# Varying a minibinder against the UvrD2 helicase

The surface this binder covers is a patch of helices and connecting loops, mixing charged and hydrophobic side chains, on the ATP-dependent DNA helicase UvrD2 from Pelotomaculum. The sequence used may represent a single domain.

Target sequence: MKQGGLSTPCSNLEPYAHFNTFCACAKEEVIISKNGKEDLVRELKRFRLIKSREESIAVYLIFNKEEMDALITAYPTSEDELLKEKGFGKIKVGKYGKDILEIFKE

Starting binder, 72 residues: PKISLYEDDELVASSDHVASLTVDGDNAILTAKDGTIFKATGKEKEGSSSVYYYLKANNSSSKDDYKLKIED

All structures and binding effects here are model predictions, and experiments might show something different. Each variant is built from, and compared with, the reference: the best design so far, beginning with the starting binder.

## E7R+A13R+D34G

Binder E7, on the first strand, forms a salt bridge with target R48 and hydrogen-bonds to the backbone of target K65. Binder A13 grazes target A58 and Y60, while loop residue D34 hydrogen-bonds to that tyrosine and lies against target L61.

With these replacements in place, the binder is predicted to underperform the reference by far. No reliable complex emerges. Arginine at position 7 would face another positive charge, and glycine cannot supply a side-chain hydrogen bond, so either could contribute.

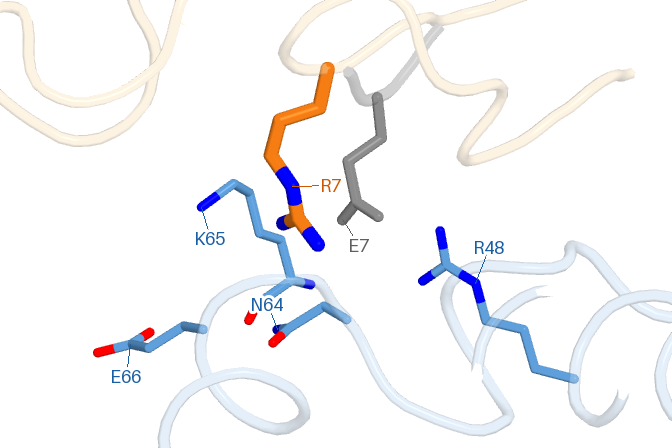
E7R on the earlier pose near target R48 and K65, with the old side chain gray, the new one orange and target residues blue. Throughout, dashed lines are the polar contacts of just the one model drawn; the text follows the consensus of the predictions, so the two can differ.

## L5V+E10S

Binder L5 brushes target Y60, and E10, on the second strand, pairs with target R48.

According to the prediction, this variant should bind about as well as the reference, which stays unchanged. V5 makes no lasting contact and S10 only skims target K45, while the backbone of binder N59 gains a hydrogen bond to target N64. The E10 salt bridge seems dispensable here, or its loss is offset.

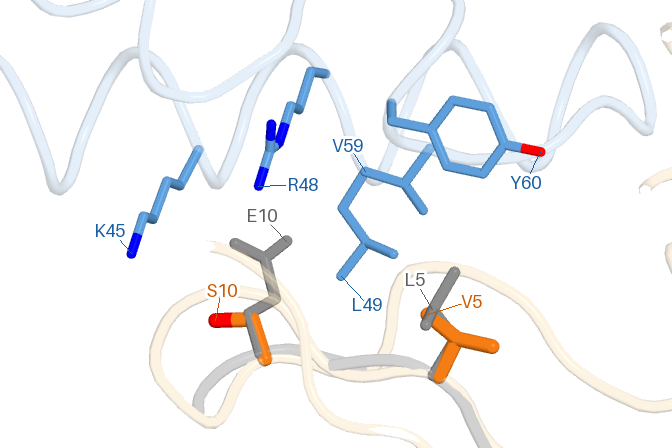
E10S and L5V near target K45, R48 and Y60.

## A13S+F38V+N59D+S60H

Binder F38, on the fifth strand, rests against target Y60, which binder A13 grazes. In a binder loop, N59 lightly touches target N64, E66 and K86, and S60 hydrogen-bonds to target E66.

The variant is expected to bind far less avidly than the reference. Its placement is uncertain. Shrinking F38 may strip packing from the target tyrosine, though the other replacements could matter as much.

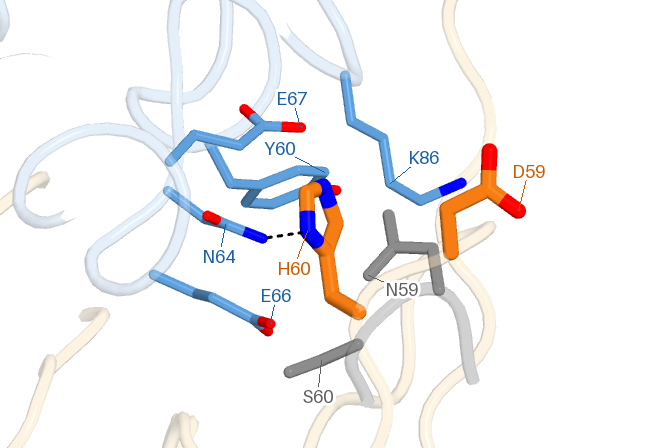
S60H and N59D near target N64, E66 and K86.

## A32M+D64V

Binder A32, on the fourth strand, just reaches target Y60. Binder D64, in a loop, has no consistent target contact.

The prediction is a stronger hit than the reference, so both replacements are carried forward. M32 still only grazes the tyrosine, but V64 settles against target N64, K65 and E66. Binder E10 gains a salt bridge to target K45, S61 switches from target E66 to K86, and S62 hydrogen-bonds to target N64. Valine plausibly helps by adding nonpolar surface and removing a negative charge near target E66, although its effect is not isolated.

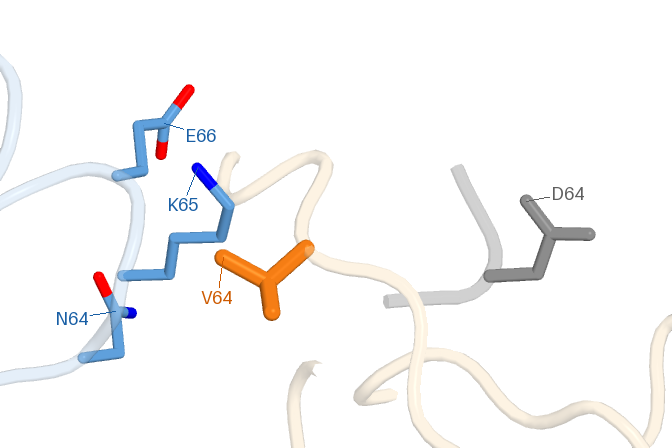
D64V near target N64, K65 and E66, with the old binder laid onto the new pose.

## L5M+E7Y+V12Y

Binder L5 now leans on target Y60, and E7 engages target R48 and K65. Binder V12, on the second strand, lies against target V59 and Y60 and shares a backbone hydrogen bond with that valine.

With these replacements, the binder is expected to fall far short of the reference, and it finds no dependable position. Y7 cannot form a salt bridge, and a bulky Y12 might push the two backbones apart.

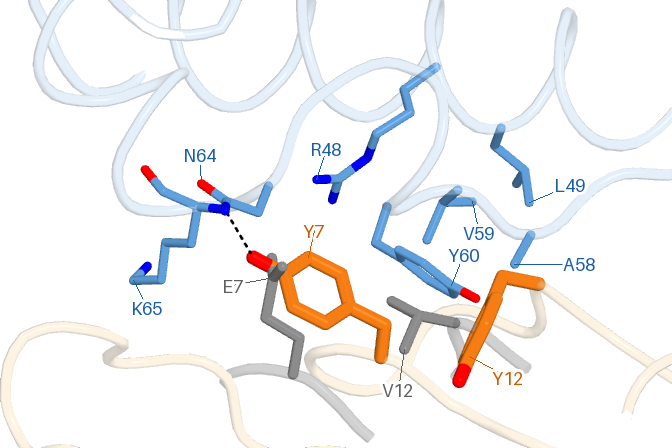
E7Y and V12Y near target R48, V59, Y60 and K65.

## L5E+D8S+M32I+Y66R

Binder L5, M32 and Y66 all border target Y60, with L5 in firmest contact. Binder D8, in the loop between the first two strands, forms a salt bridge with target K65.

As modelled, this variant should bind much less tightly than the reference. The arrangement is too uncertain to assign contacts. Placing charges around the target's aromatic ring may be costly, as may losing the D8 carboxylate.

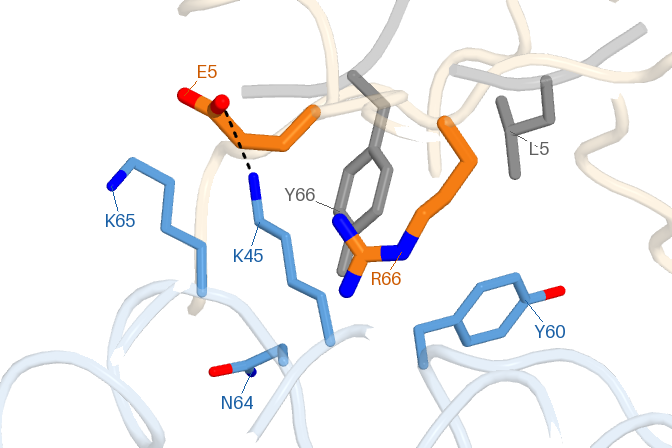
Y66R and L5E near target Y60, N64 and K65.

## D8Y+E10D

Binder D8 pairs with target K65, and binder E10 with target K45 and R48.

The variant is predicted to bind far less avidly than the reference. Y8 lies against the lysine without a salt bridge, D10 keeps both charged partners, and binder S62 loses its hydrogen bond to target N64. Because position 10 retains its pairings, the missing charge at position 8 is the likelier cause, though these modest changes do not fully explain the drop.

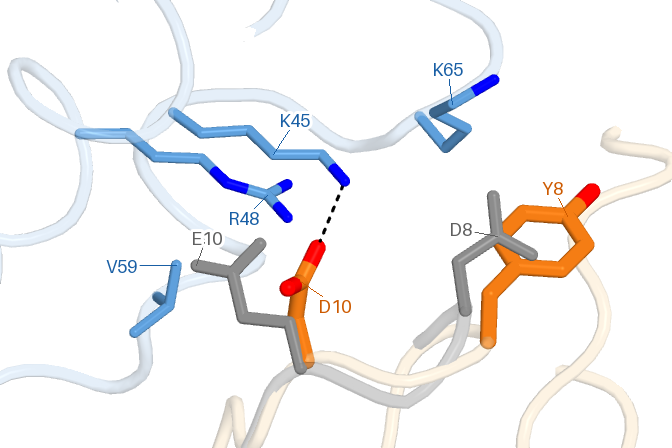
E10D and D8Y near target K45, R48 and K65.

## E10R+S61P+S62E

Binder E10 bridges target K45 and R48. In the binder's loop, S61 hydrogen-bonds to target K86, and S62 to target N64 and E66.

The predicted result is a much weaker hit than the reference, with no settled binding mode. R10 would meet positive residues and E62 a negative one, while proline restricts the loop. Repulsion is a reasonable suspect, and could explain why serine, unlike arginine, appears tolerable at position 10.

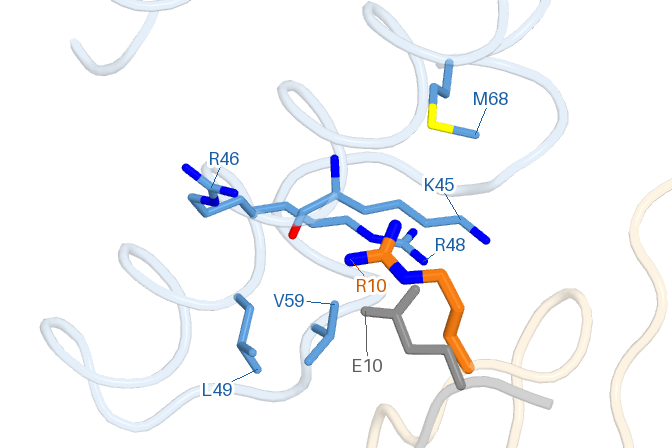
E10R on the earlier pose near target K45 and R48.

## D8Q+L11E+S62I

Binder D8 pairs with target K65, L11 on the second strand skims target V59, and S62 hydrogen-bonds to target N64 and E66.

With these replacements, the binder is computed to underperform the reference by a wide margin. Q8 touches the lysine without pairing charges, E11 remains peripheral, and I62 scarcely reaches target E66. Binder S61 also loses its bond to target K86. Weakening polar contacts in both loops probably accounts for the decline.

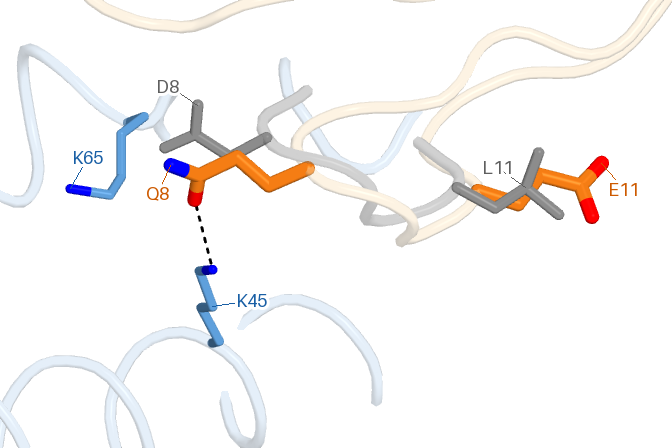
D8Q and L11E near target K45 and K65.

## D8N+L11V+M32V+D34N

Binder D8 pairs with target K65, and D34 contacts target Y60 and L61. Binder L11 and M32 sit at the fringes of target V59 and Y60, respectively.

This variant is expected to bind far less tightly than the reference, and its docking is unresolved. Asparagine preserves aspartate's shape but not its charge, which suggests that charge matters at position 8, position 34 or both. The smaller valines could also disturb the binder's own packing.

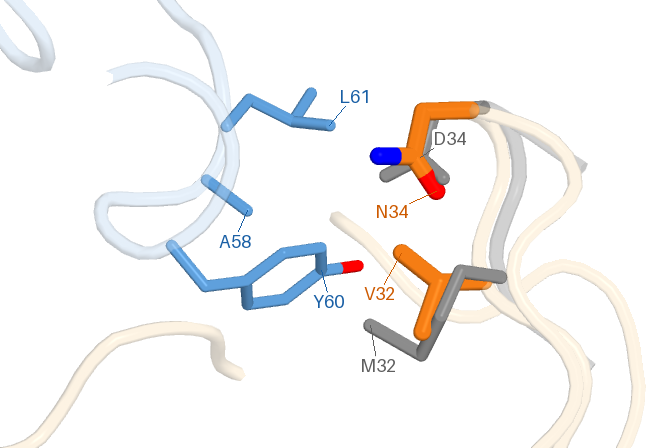
D34N and M32V on the earlier pose near target A58, Y60 and L61.

## D34E+G47D+A57E+S61D

Binder D34 hydrogen-bonds to target Y60, and binder S61 to target K86. Binder G47 and A57, on the fifth and sixth strands, have no sustained target contact.

The variant is predicted to bind more avidly than the reference and takes its place. E34 keeps the hydrogen bond and the contact with target L61, D61 just reaches target K86, and D47 and E57 stay clear of the interface. Binder S62 and V64 both lose their contacts with target N64. These contacts do not explain the gain, but added negative charge may suit the target's lysines and arginines.

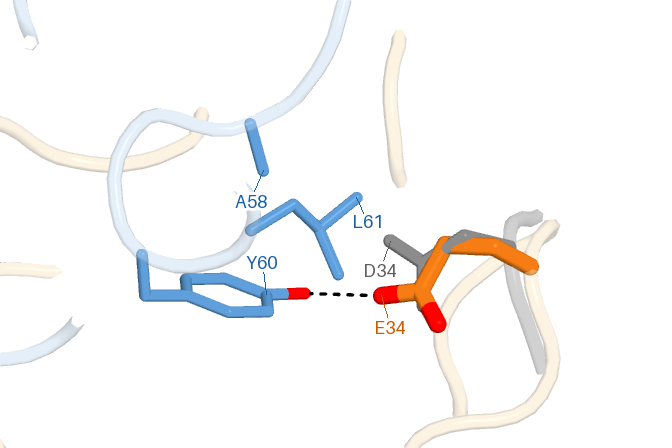
D34E near target A58, Y60 and L61.

## E7W+V12F+M32E

Binder E7 holds target R48 and K65, V12 sits against target V59 and Y60, and M32 grazes that tyrosine.

The prediction is a far weaker hit than the reference, without a trustworthy complex. Tryptophan removes a salt bridge, and phenylalanine, like tyrosine earlier, may be too large at position 12. E32 also puts a charge where a nonpolar side chain was.

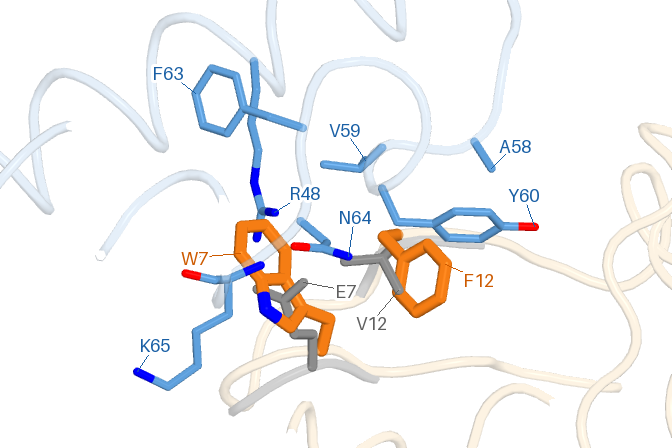
E7W and V12F on the earlier pose near target R48, V59, Y60 and K65.

## L5M+E7W

On the binder's first strand, L5 rests on target Y60, and E7 bonds to target R48 and the K65 backbone.

With this pair in place, the binder is predicted to trail the reference badly, and its orientation is unclear. Leucine to methionine is a conservative change, so suspicion falls mainly on losing the glutamate.

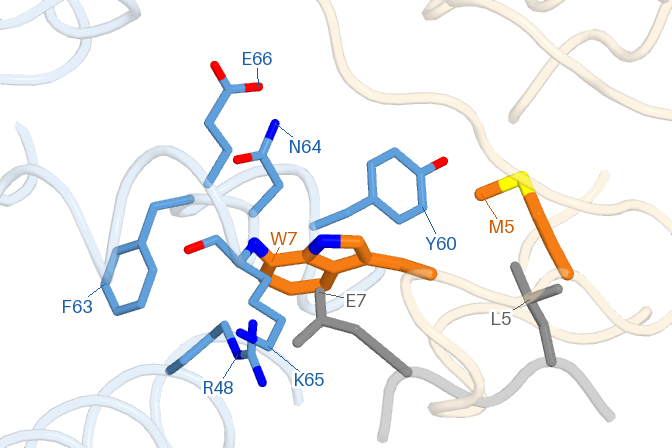
E7W and L5M near target R48, Y60 and K65.

## E10F+F38N

Binder E10 forms salt bridges with target K45 and R48, while binder F38 lies against target Y60.

By the prediction, this variant should bind much less tightly than the reference. No convincing placement appears. F10 brings an uncharged ring to a charged site, and N38 removes a ring from a hydrophobic one. F38V also belongs to a poor variant, consistent with a need for bulk there.

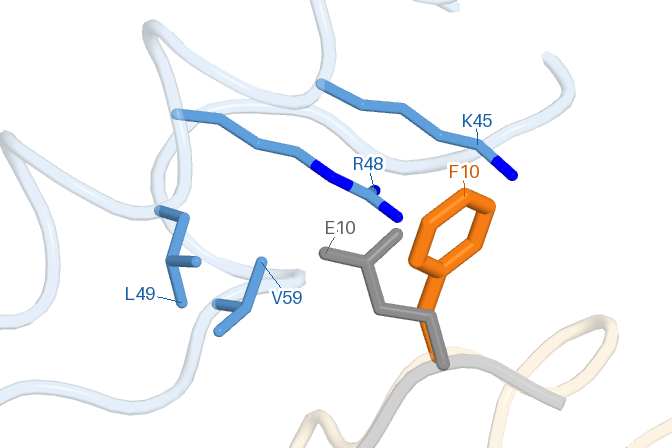
E10F on the earlier pose near target K45, R48 and V59.

## E7W+L11Y

Binder E7 pairs with target R48 and reaches the K65 backbone, whereas binder L11 only brushes target V59.

The variant is expected to bind far less avidly than the reference, again with uncertain geometry. E7W now accompanies a large loss in several different combinations, strengthening the inference that tryptophan cannot stand in for this glutamate.

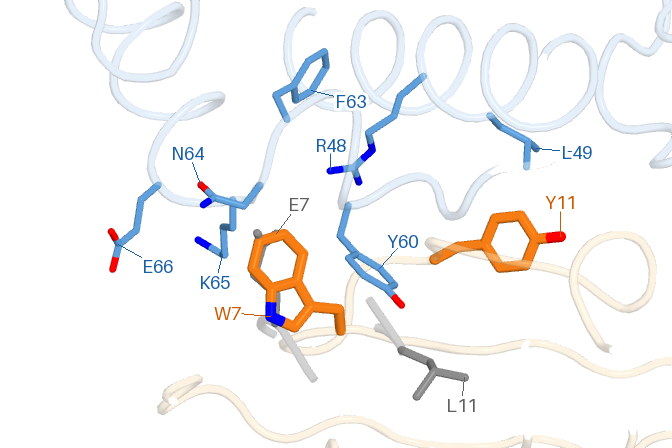
E7W and L11Y near target R48, Y60 and K65.

## E7A+H17F+M32F

Binder E7 engages target R48 and K65, loop residue H17 lies against target I57 and A58, and M32 skims target Y60.

The computed outcome is a much weaker hit than the reference, with no well-defined interface. Alanine is too small to crowd anything, so the missing carboxylate is the simplest explanation shared by all the position 7 variants. Either phenylalanine could also contribute.

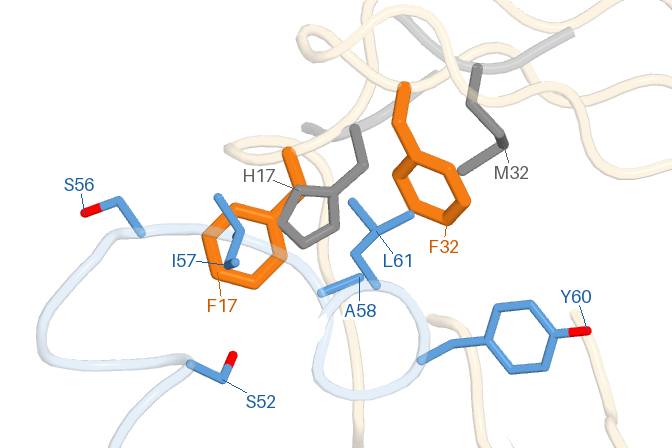
H17F and M32F near target I57, A58 and Y60.

## H17F+K63Y+D72S

Binder H17 contacts target I57 and A58, and the backbone of binder K63 hydrogen-bonds to target E66. Binder D72, at the C-terminus, makes no regular target contact.

With these replacements, the binder is predicted to outperform the reference, and all are kept. F17 extends its packing to target S56, while Y63 lies against target E66 and hydrogen-bonds to target D69. S72 stays outside the interface. The rings probably help by covering more surface, though their contributions cannot be separated. The preceding variant's loss therefore seems more attributable to E7A or M32F than to H17F.

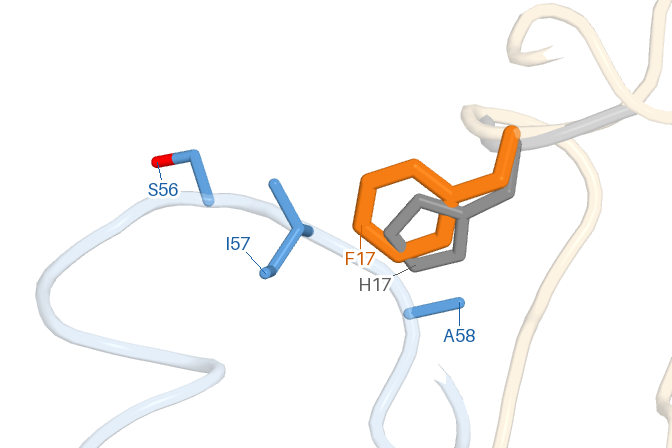
H17F near target S56, I57 and A58.

## The final design

The best design overall combines A32M+D64V, D34E+G47D+A57E+S61D and H17F+K63Y+D72S. It is predicted to bind far better than the starting binder, with a confidently modelled interface.

Final sequence: PKISLYEDDELVASSDFVASLTVDGDNAILTMKEGTIFKATGKEKEDSSSVYYYLKENNSDSYVDYKLKIES

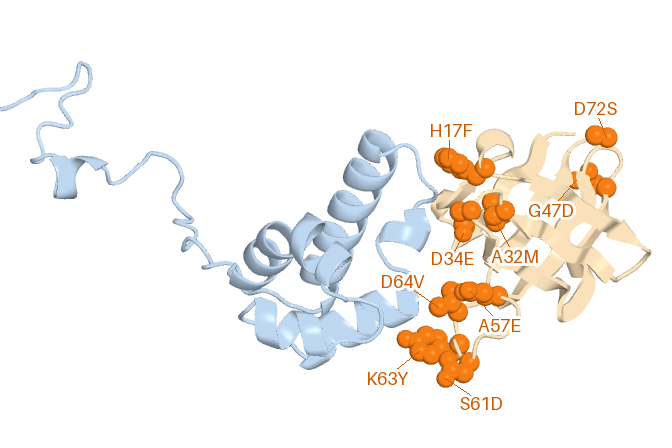
The final complex, with the target pale blue, the binder pale orange and side chains that differ from the start as orange spheres.

## What this target wants

The predictions favor a hydrophobic cradle for target Y60, built from binder L5, V12, T36 and F38, with an acidic residue at position 34 accepting the tyrosine's hydrogen bond. Position 12 appears to need a compact side chain, preserving its backbone bond to target V59, while position 38 seems to need a large one. Binder F17 extends this cover across target S56, I57 and A58.

Around the cradle, the predictions favor acids facing the target's positive charges. The best-supported is binder E7, opposite target R48. Binder E10 pairs with target K45 and R48 but seems more forgiving, and D61 forms a salt bridge with target K86 in the final model. Every variant replacing binder D8 fares poorly in prediction, although that aspartate ends up only packing against target K65. Near target E66, the favored binder loop offers a small hydrogen-bonding S62, an aromatic Y63 that reaches target D69, and a nonpolar V64.

The changes to avoid are removing the acid at binder position 7, 8 or 34, placing positive charge opposite target K45 and R48, enlarging V12 and shrinking F38. Since every variant combines replacements, these preferences remain inferences from recurring patterns.